Client: The target is the Siphovirus-type tail component RIFT-related domain-containing protein.

Target sequence: MPFTIFDPNMNKIDYPVGVTPLDFLVSAIEKERYVENIKGIPGPIDYGFDYKDREVTLNFWLRHFHGEHDQKLLKSELYAMLDSQPYFYVSDDRLPTRVLKLAVDEPYLPDRINGSNISTLEFKCQIIGLPFWKTKYSTQEIQKIGYNAIVEKFGLGDGIHQDFLNYDFDSTDFTLWNGGNTTIDPRYMISKITVENLTSDINFAIINLSTSSEFVFNEPLVNQTLTLDGSKILVGANNRLRDSNREYIKLKPGENHIRIRNGSFSKIKFDFPFYYK

Starting minibinder: SEERAREVLDMLDKLAKEAEKIDPDAYEQVKYLIELLEEAAESGDDEYLRRRIEMVMRLAEDIQRFLEEKRRQ

Computed backbone of the complex, before any changes:
């Protein structure tokens, strides 16, 4: 299937003239299943599984009617494009809202064989991090521009629930929507929680009742910004992880019921994409 | 779309015969387009076949234009 490549800032990268995306091939996620055969019991006993990896291949058409010199120039441009960034985001044009984070570690093409022209070139890619798709848009963008503008901008409103468009809150009890099919774990995924104008005497807490996850900041805070940025815990620009319980807020698919304790604040903001298996 | 695939394959066969007489690089490219379309037709995935037909037609038109230009020289 045709595909589109993006830089780390999600800006589209144009293919060299004469290069056409042919196929973006993504396998199912490899599972490592833990099984045991016990004498006298028919079949293996299944103890569950872990997600390991998925195979990813990019295939390009190379236009080269002008002989070997034109092909070498075209290959060089393709290598330069694939070496232009430390990693890429790649989307299937059928689901343009979802991307995989990929590295192309071997950008070199096989040399021409026996004077024939090779019309295609295949690259194996390495997935960076967990093998999940993510949306190009975040919850903050959904809130800012709304469902209809997301559909206009990205072609789909995948994972968006019209009853849960808000991701900024000024109350101590609220519900937010994770439109993905995968629980967000800030240790491995993009997730940012920002608490603005926070004052707390002791033990400010953010609790997700839906996942039984709880963050606690053990020290006093006086009108400061607390940021949970992935695994980082920041007060202003300062890393304060040691002053916390070192726990992270997980967000399950669907509704997440959040409770705030032991602090006053002007706003709490949730900024994350949706992840899909 | 299976009928459409057969129509396109027939067109590609004719294009391959013409390309073989004019430019060996173009001939190899048409042969590869035939392979791509045959693989898609055998997949059983109708949406994949439809998109592959569209792509193959665009690339074939580019080859046709090139062969026309080369024949005039």
């Amino acid at each position: 299937m045709p595909f589109t490549i993006f830089d780390p800032n999600m800006n589209k990268i144009d293919y060299p003239v004469g290069v056409t995306p042919l196929d973006f091939l993504v396998s199912a996620i490899e599972k490592e299943r833990y099984v045991e055969n016990i004498k006298g019991i028919p079949g293996p006993i299944d103890y569950g599984f872990d997600y390991k990896d998925r195979e990813v291949t990019l295939n390009f058409w190379l236009r080269h009617f002008h002989g070997e010199h034109d092909q070498k120039l075209l290959k060089s441009e393709l290598y330069a494009m694939l070496d232009s960034q430390p990693y890429f985001y790649v989307s299937d044009d059928r689901l343009p809202t979802r991307v995989l984070k990929l590295a192309v570690d071997e950008p070199y093409l096989p040399d021409r064989i026996n004077g024939s022209n090779i019309s295609t070139l295949e690259f194996k890619c390495q997935i960076i991090g967990l093998p999940f798709w993510k949306t190009k848009y975040s919850t903050q963008e959904i809130q800012k521009i709304g469902y209809n503008a997301i559909v206009e901008k990205f072609g789909l409103g995948d994972g968006i629930h019209q009853d849960f468009l808000n991701y900024d809150f000024d109350s101590t009890d609220f519900t937010l929507w994770n439109g993905g099919n995968t629980t967000i774990d800030p240790r491995y995924m993009i997730s940012k929680i920002t608490v603005e104008n926070l004052t707390s005497d002791i033990n400010f807490a953010i609790i997700n009742l839906s996942t039984s996850s709880e963050f606690v900041f053990n020290e006093p805070l006086v009108n400061q910004t607390l940021t949970l940025d992935g695994s980082k815990i920041l007060v202003g620009a300062n890393n304060r992880l040691r002053d916390s319980n070192r726990e992270y807020i997980k967000l399950k698919p669907g509704e997440n019921h959040i409770r705030i304790r032991n602090g006053s604040f002007s706003k709490i903001k949730f900024d994350f994409p949706f992840y899909y298996k | 779309s299976e009928e459409r695939a057969r129509e396109v394959l027939d067109m590609l066969d004719k294009l391959a015969k013409e390309a073989e007489k004019i430019d060996p690089d173009a001939y190899e490219q048409v042969k590869y387009l035939i392979e791509l379309l045959e693989e898609a037709a055998e997949s059983g995935d109708d949406e994949y076949l439809r998109r592959r037909i569209e792509m193959v037609m665009r690339l074939a038109e580019d080859i046709q234009r090139f062969l026309e230009e080369k024949r005039r020289q």

Consultant: Every structure and outcome here is predicted rather than measured.

Client: Suppose the first trial introduces Arg51Ser + Arg65Glu + Phe66Tyr into the binder. What happens to binding?

Consultant: It is predicted to improve, making this the baseline. All three sit in helix 3. Ser51 still touches target Met1 but removes a positive charge near target Arg94, which may relieve repulsion. Tyr66 keeps the contact with target Phe65 and also reaches Glu68, while binder position 65 has no steady partner either way. No single replacement can take the credit.

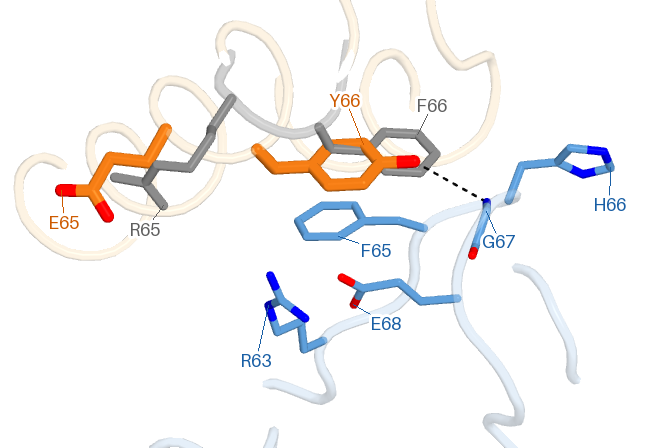
Phe66Tyr and Arg65Glu near target Arg63, Phe65 and Glu68, with old side chains gray, new ones orange and target residues blue. Only one of the repeated predictions is pictured each time, with dashes for its possible hydrogen bonds; only those that persist from model to model count as bonds in the text.

Client: Describe the binding consequence of Met55Ile.

Consultant: Improvement, as predicted. This helix 3 side chain moves from target Leu22 to Pro2, while binder Tyr32 gains contact with target Asn117 and binder Leu36 with target Trp61. The shorter, branched isoleucine may let the helices settle more snugly. It is carried forward.

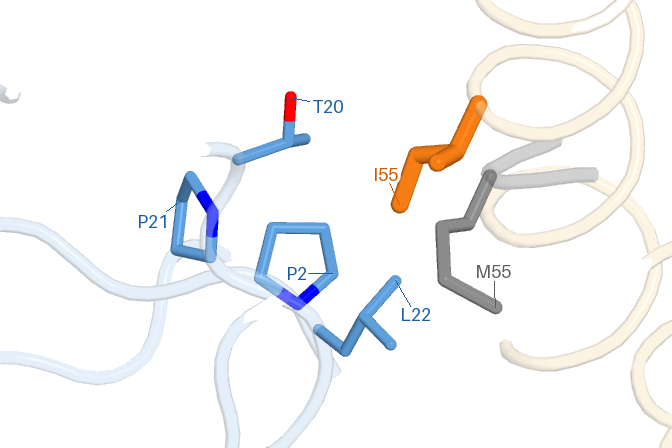
Met55Ile beside target Pro2 and Leu22.

Client: Evaluate the effect of Asp23Gln + Glu47Asp + Leu59Pro on affinity.

Consultant: Predicted affinity decreases, so the baseline stays. The binder sits differently: its loop residue 23 trades a glancing contact with target His66 for a hydrogen bond to the backbone of target Asn114, and Asp47 loses target Arg94. Pro59 still meets target Trp61, but proline lacks the backbone hydrogen a helix needs and may distort helix 3. The trial doesn't isolate that cause.

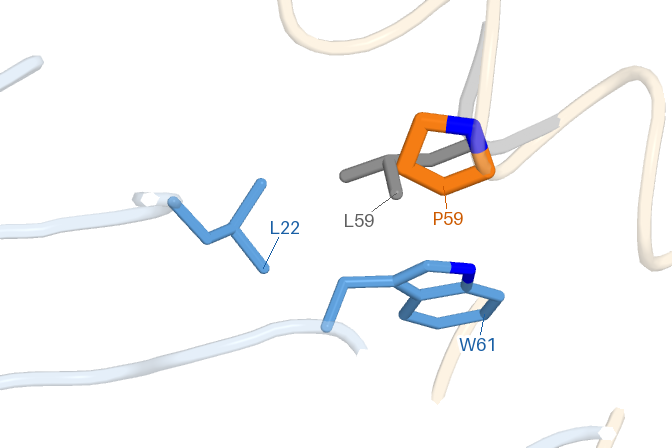
Leu59Pro near target Leu22 and Trp61, with the earlier binder laid onto the new pose.

Client: Would Ile63Trp be considered affinity-maturing?

Consultant: No, it sharply erodes predicted affinity and is dropped. Ile63, in helix 3, rests against target Phe65. The variant has no reliable placement on the target, so crowding by the much larger tryptophan is only an inference.

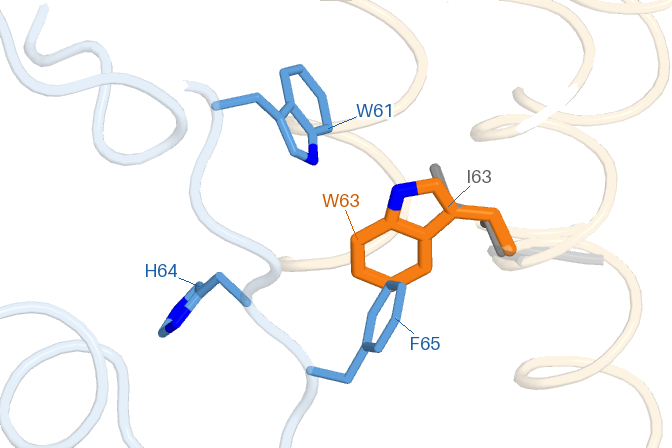
Ile63Trp laid onto the baseline pose, near target Trp61, His64 and Phe65.

Client: Say we put Ile63Glu into the binder. Gain, loss, or no real change?

Consultant: A large predicted loss, and the baseline stands. Glu63 gives up target Phe65 and only grazes Trp61 and His64. Binder Gln29 also loses its hydrogen bond to the backbone of target His64. New contacts, including a salt bridge from binder Glu65 to target Arg63, don't compensate. A carboxylate probably suits this aromatic patch poorly.

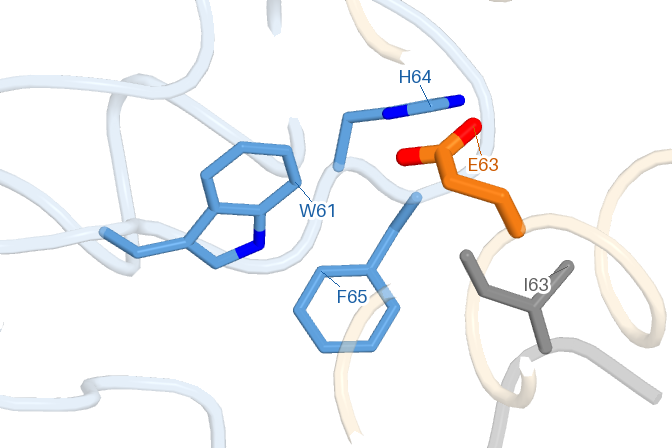
Ile63Glu among target Trp61, His64 and Phe65.

Client: What would happen to binding with Tyr48Lys?

Consultant: It is expected to weaken, so Tyr48 stays. That helix 3 ring lies against target Met1, whereas lysine finds no lasting partner. Binder Glu47 also loses target Arg94, and binder Tyr32 loses target Asn117. A flexible, charged chain seems a poor substitute for a broad ring beside methionine.

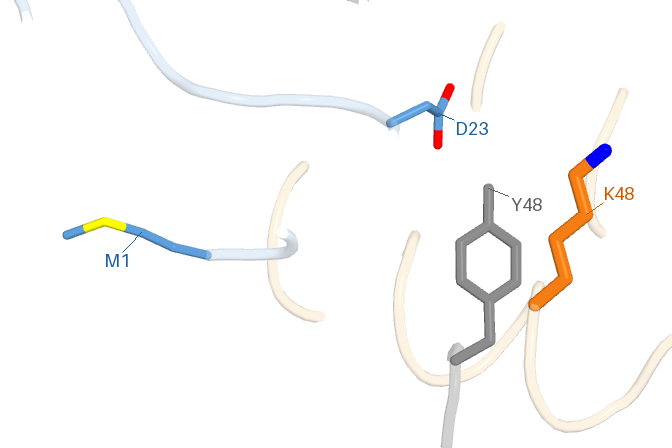
Tyr48Lys beside target Met1 and Asp23.

Client: What is the binding consequence of Asp25Thr + Ile63Met + Tyr66Trp?

Consultant: None to speak of in the predictions, and the baseline is unchanged. Thr25, in helix 2, still touches target His64 but lacks aspartate's hydrogen bond to it. Met63 and Trp66 both keep target Phe65, although the tyrosine's bond to the backbone of target His66 goes. Preserved packing may be enough, or the replacements may offset one another.

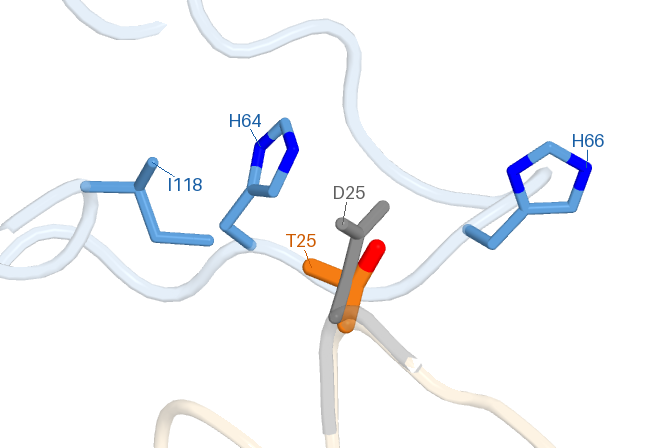
Asp25Thr near target His64, His66 and Ile118.

Client: How does Tyr32Thr affect affinity?

Consultant: Computed affinity increases, and this becomes the baseline. In helix 2, Tyr32 touches target Trp61, Asn117, Ser119 and Thr120, with a hydrogen bond to Asn117. Threonine keeps just Trp61 and Ser119, so the contacts don't explain the gain. Perhaps a smaller side chain fits more easily.

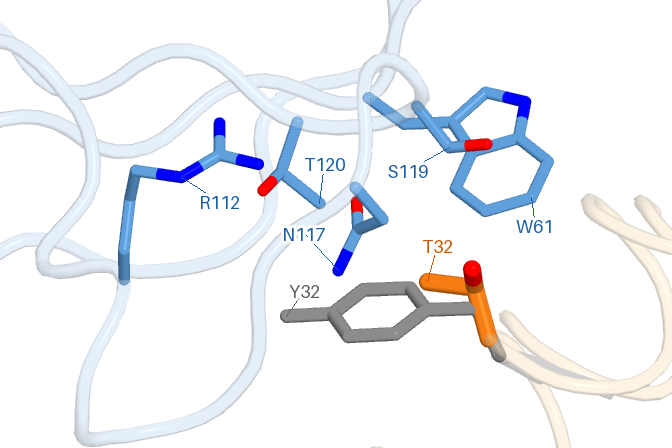
Tyr32Thr facing target Trp61, Asn117, Ser119 and Thr120.

Client: Would Tyr48Trp count as affinity-maturing?

Consultant: No, modelled affinity stays about flat, and tyrosine is retained. Tryptophan keeps target Met1 but loses the hydrogen bond to target Asp23, while binder Asp62 gains a salt bridge to target Arg63. Together with the lysine trial, this suggests that an aromatic surface matters more here than the hydroxyl.

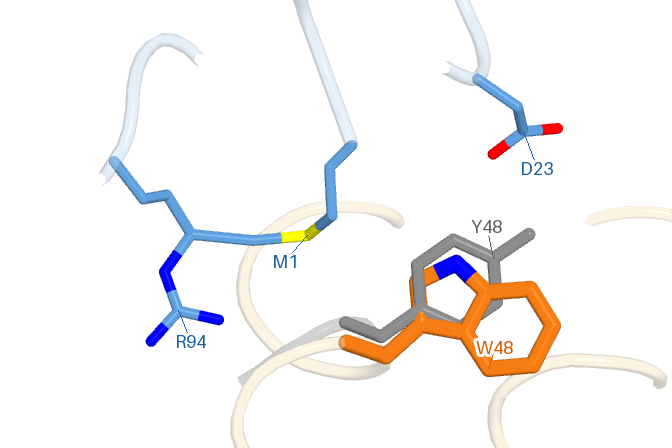
Tyr48Trp near target Met1, Asp23 and Arg94.

Client: Say we engineer in Glu28Arg + Ile55Arg + Lys70Asn. Gain, loss, or no real change?

Consultant: A large computed loss, so none is kept. Binder positions 28 and 70 have no steady partners before or after, which casts suspicion on Arg55 without proving it responsible. It still meets target Pro2 and adds Leu22, but brings a charge against those nonpolar residues. Binder Gln29 again loses its bond to the target backbone.

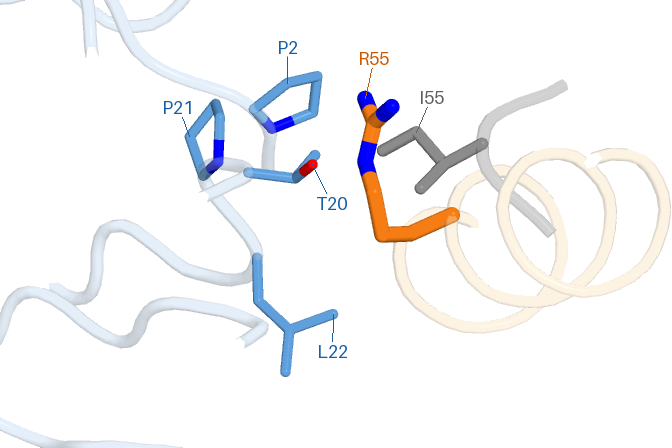
Ile55Arg beside target Pro2 and Leu22.

Client: Suppose Gln29Leu is introduced. What happens to binding?

Consultant: It is predicted to weaken greatly, so glutamine stays. From helix 2, leucine still touches target Trp61, His64 and Phe65, and even adds Arg63. But it has no side-chain amide to bond with the backbone of target His64, and binder Asp25 loses contact with that residue too. The hydrogen bond probably positions the helix in a way that packing alone cannot.

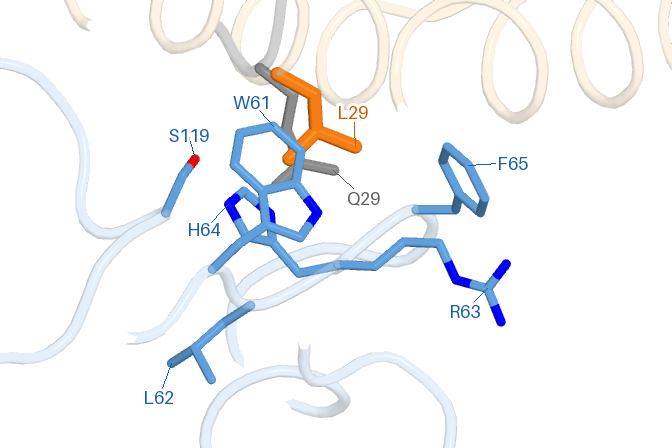
Gln29Leu among target Trp61, Arg63, His64 and Phe65.

Client: Sum up Asp45Tyr + Glu47Lys + Ile55Lys.

Consultant: Decline, predicted to be steep, so the baseline holds. There, binder Asp45 forms a salt bridge from its loop to target Arg94, binder Glu47 touches the same arginine, and binder Ile55 meets target Pro2. The variant cannot be placed with confidence. Removing both acids near an arginine and putting a charge at position 55 are each plausible causes.

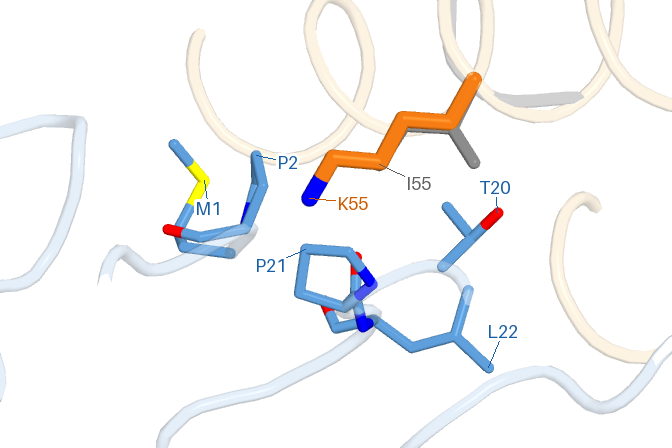
Ile55Lys laid onto the baseline pose, near target Met1, Pro2 and Leu22.

Client: Evaluate the effect of Glu28Gln + Asp45Lys + Arg52Phe on affinity.

Consultant: Predicted affinity falls sharply, and these are set aside. No dependable bound arrangement emerges, so only the old contacts offer clues. Lys45 reverses the charge facing target Arg94, and Phe52 cannot make the arginine's salt bridge from helix 3 to target Asp23. Binder Glu28 has no steady contact to lose, making it the less likely cause.

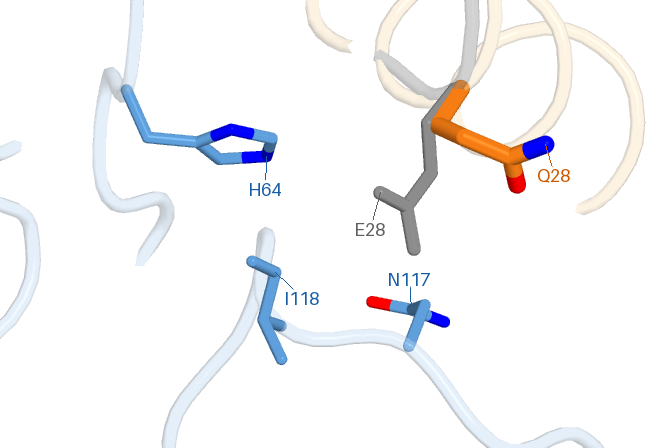
Glu28Gln laid onto the baseline pose, near target His64, Asn117 and Ile118.

Client: Would Asp62Glu + Ile63Met + Glu69Arg be affinity-maturing?

Consultant: Yes, it matures predicted affinity and becomes the baseline. Along helix 3, Asp62 only brushes target Phe65, whereas the longer Glu62 forms a salt bridge with target Arg63. Met63 keeps target Phe65, and position 69, previously unpartnered, now pairs with target Glu68. Binder Tyr66 also reaches that glutamate, and binder Lys70 bonds to the backbone of target His66. Better charge matching is a likely reason, though no replacement is isolated.

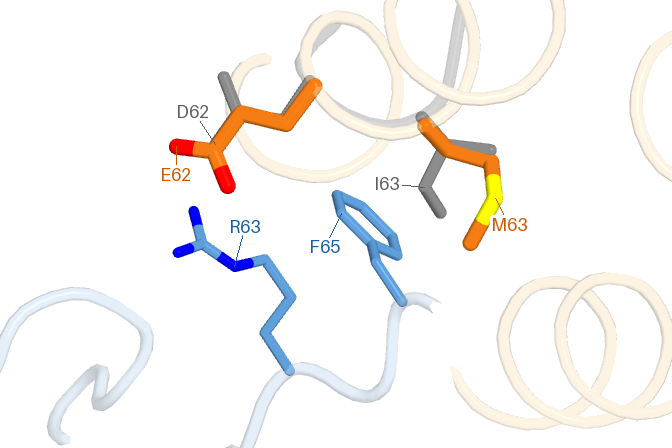
Asp62Glu and Ile63Met beside target Arg63 and Phe65.

Client: Which design is best overall?

Consultant: That last baseline, predicted to bind far better than the start, with a confidently modelled interface. It carries Tyr32Thr + Arg51Ser + Met55Ile + Asp62Glu + Ile63Met + Arg65Glu + Phe66Tyr + Glu69Arg.

Final sequence: SEERAREVLDMLDKLAKEAEKIDPDAYEQVKTLIELLEEAAESGDDEYLRSRIEIVMRLAEEMQEYLERKRRQ

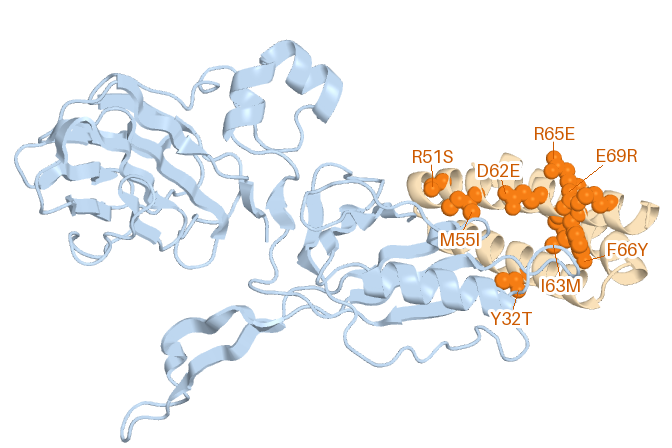
The final complex, with the target pale blue, the binder pale orange and side chains that differ from the start as orange spheres.

Client: What does this target want from a binder?

Consultant: The predictions favor a nonpolar face with a well-placed polar anchor, binder Gln29 bonding to the backbone of target His64. Binder Leu33, Leu36, Leu59 and a compact Thr32 cover target Trp61. Target Phe65 takes isoleucine or methionine at binder position 63 and an aromatic ring at 66. Binder Ile55 suits target Pro2, and an aromatic at 48 suits target Met1.

Around that face they favor complementary charges, though the evidence comes from combined replacements: binder Asp45 and Glu47 with target Arg94, binder Arg52 with target Asp23, binder Glu62 with target Arg63, and binder Arg69 with target Glu68. In the binder, they disfavor leucine at 29, lysine at 48, and tryptophan or glutamate at 63, and probably also a positive charge at 55 or proline at 59.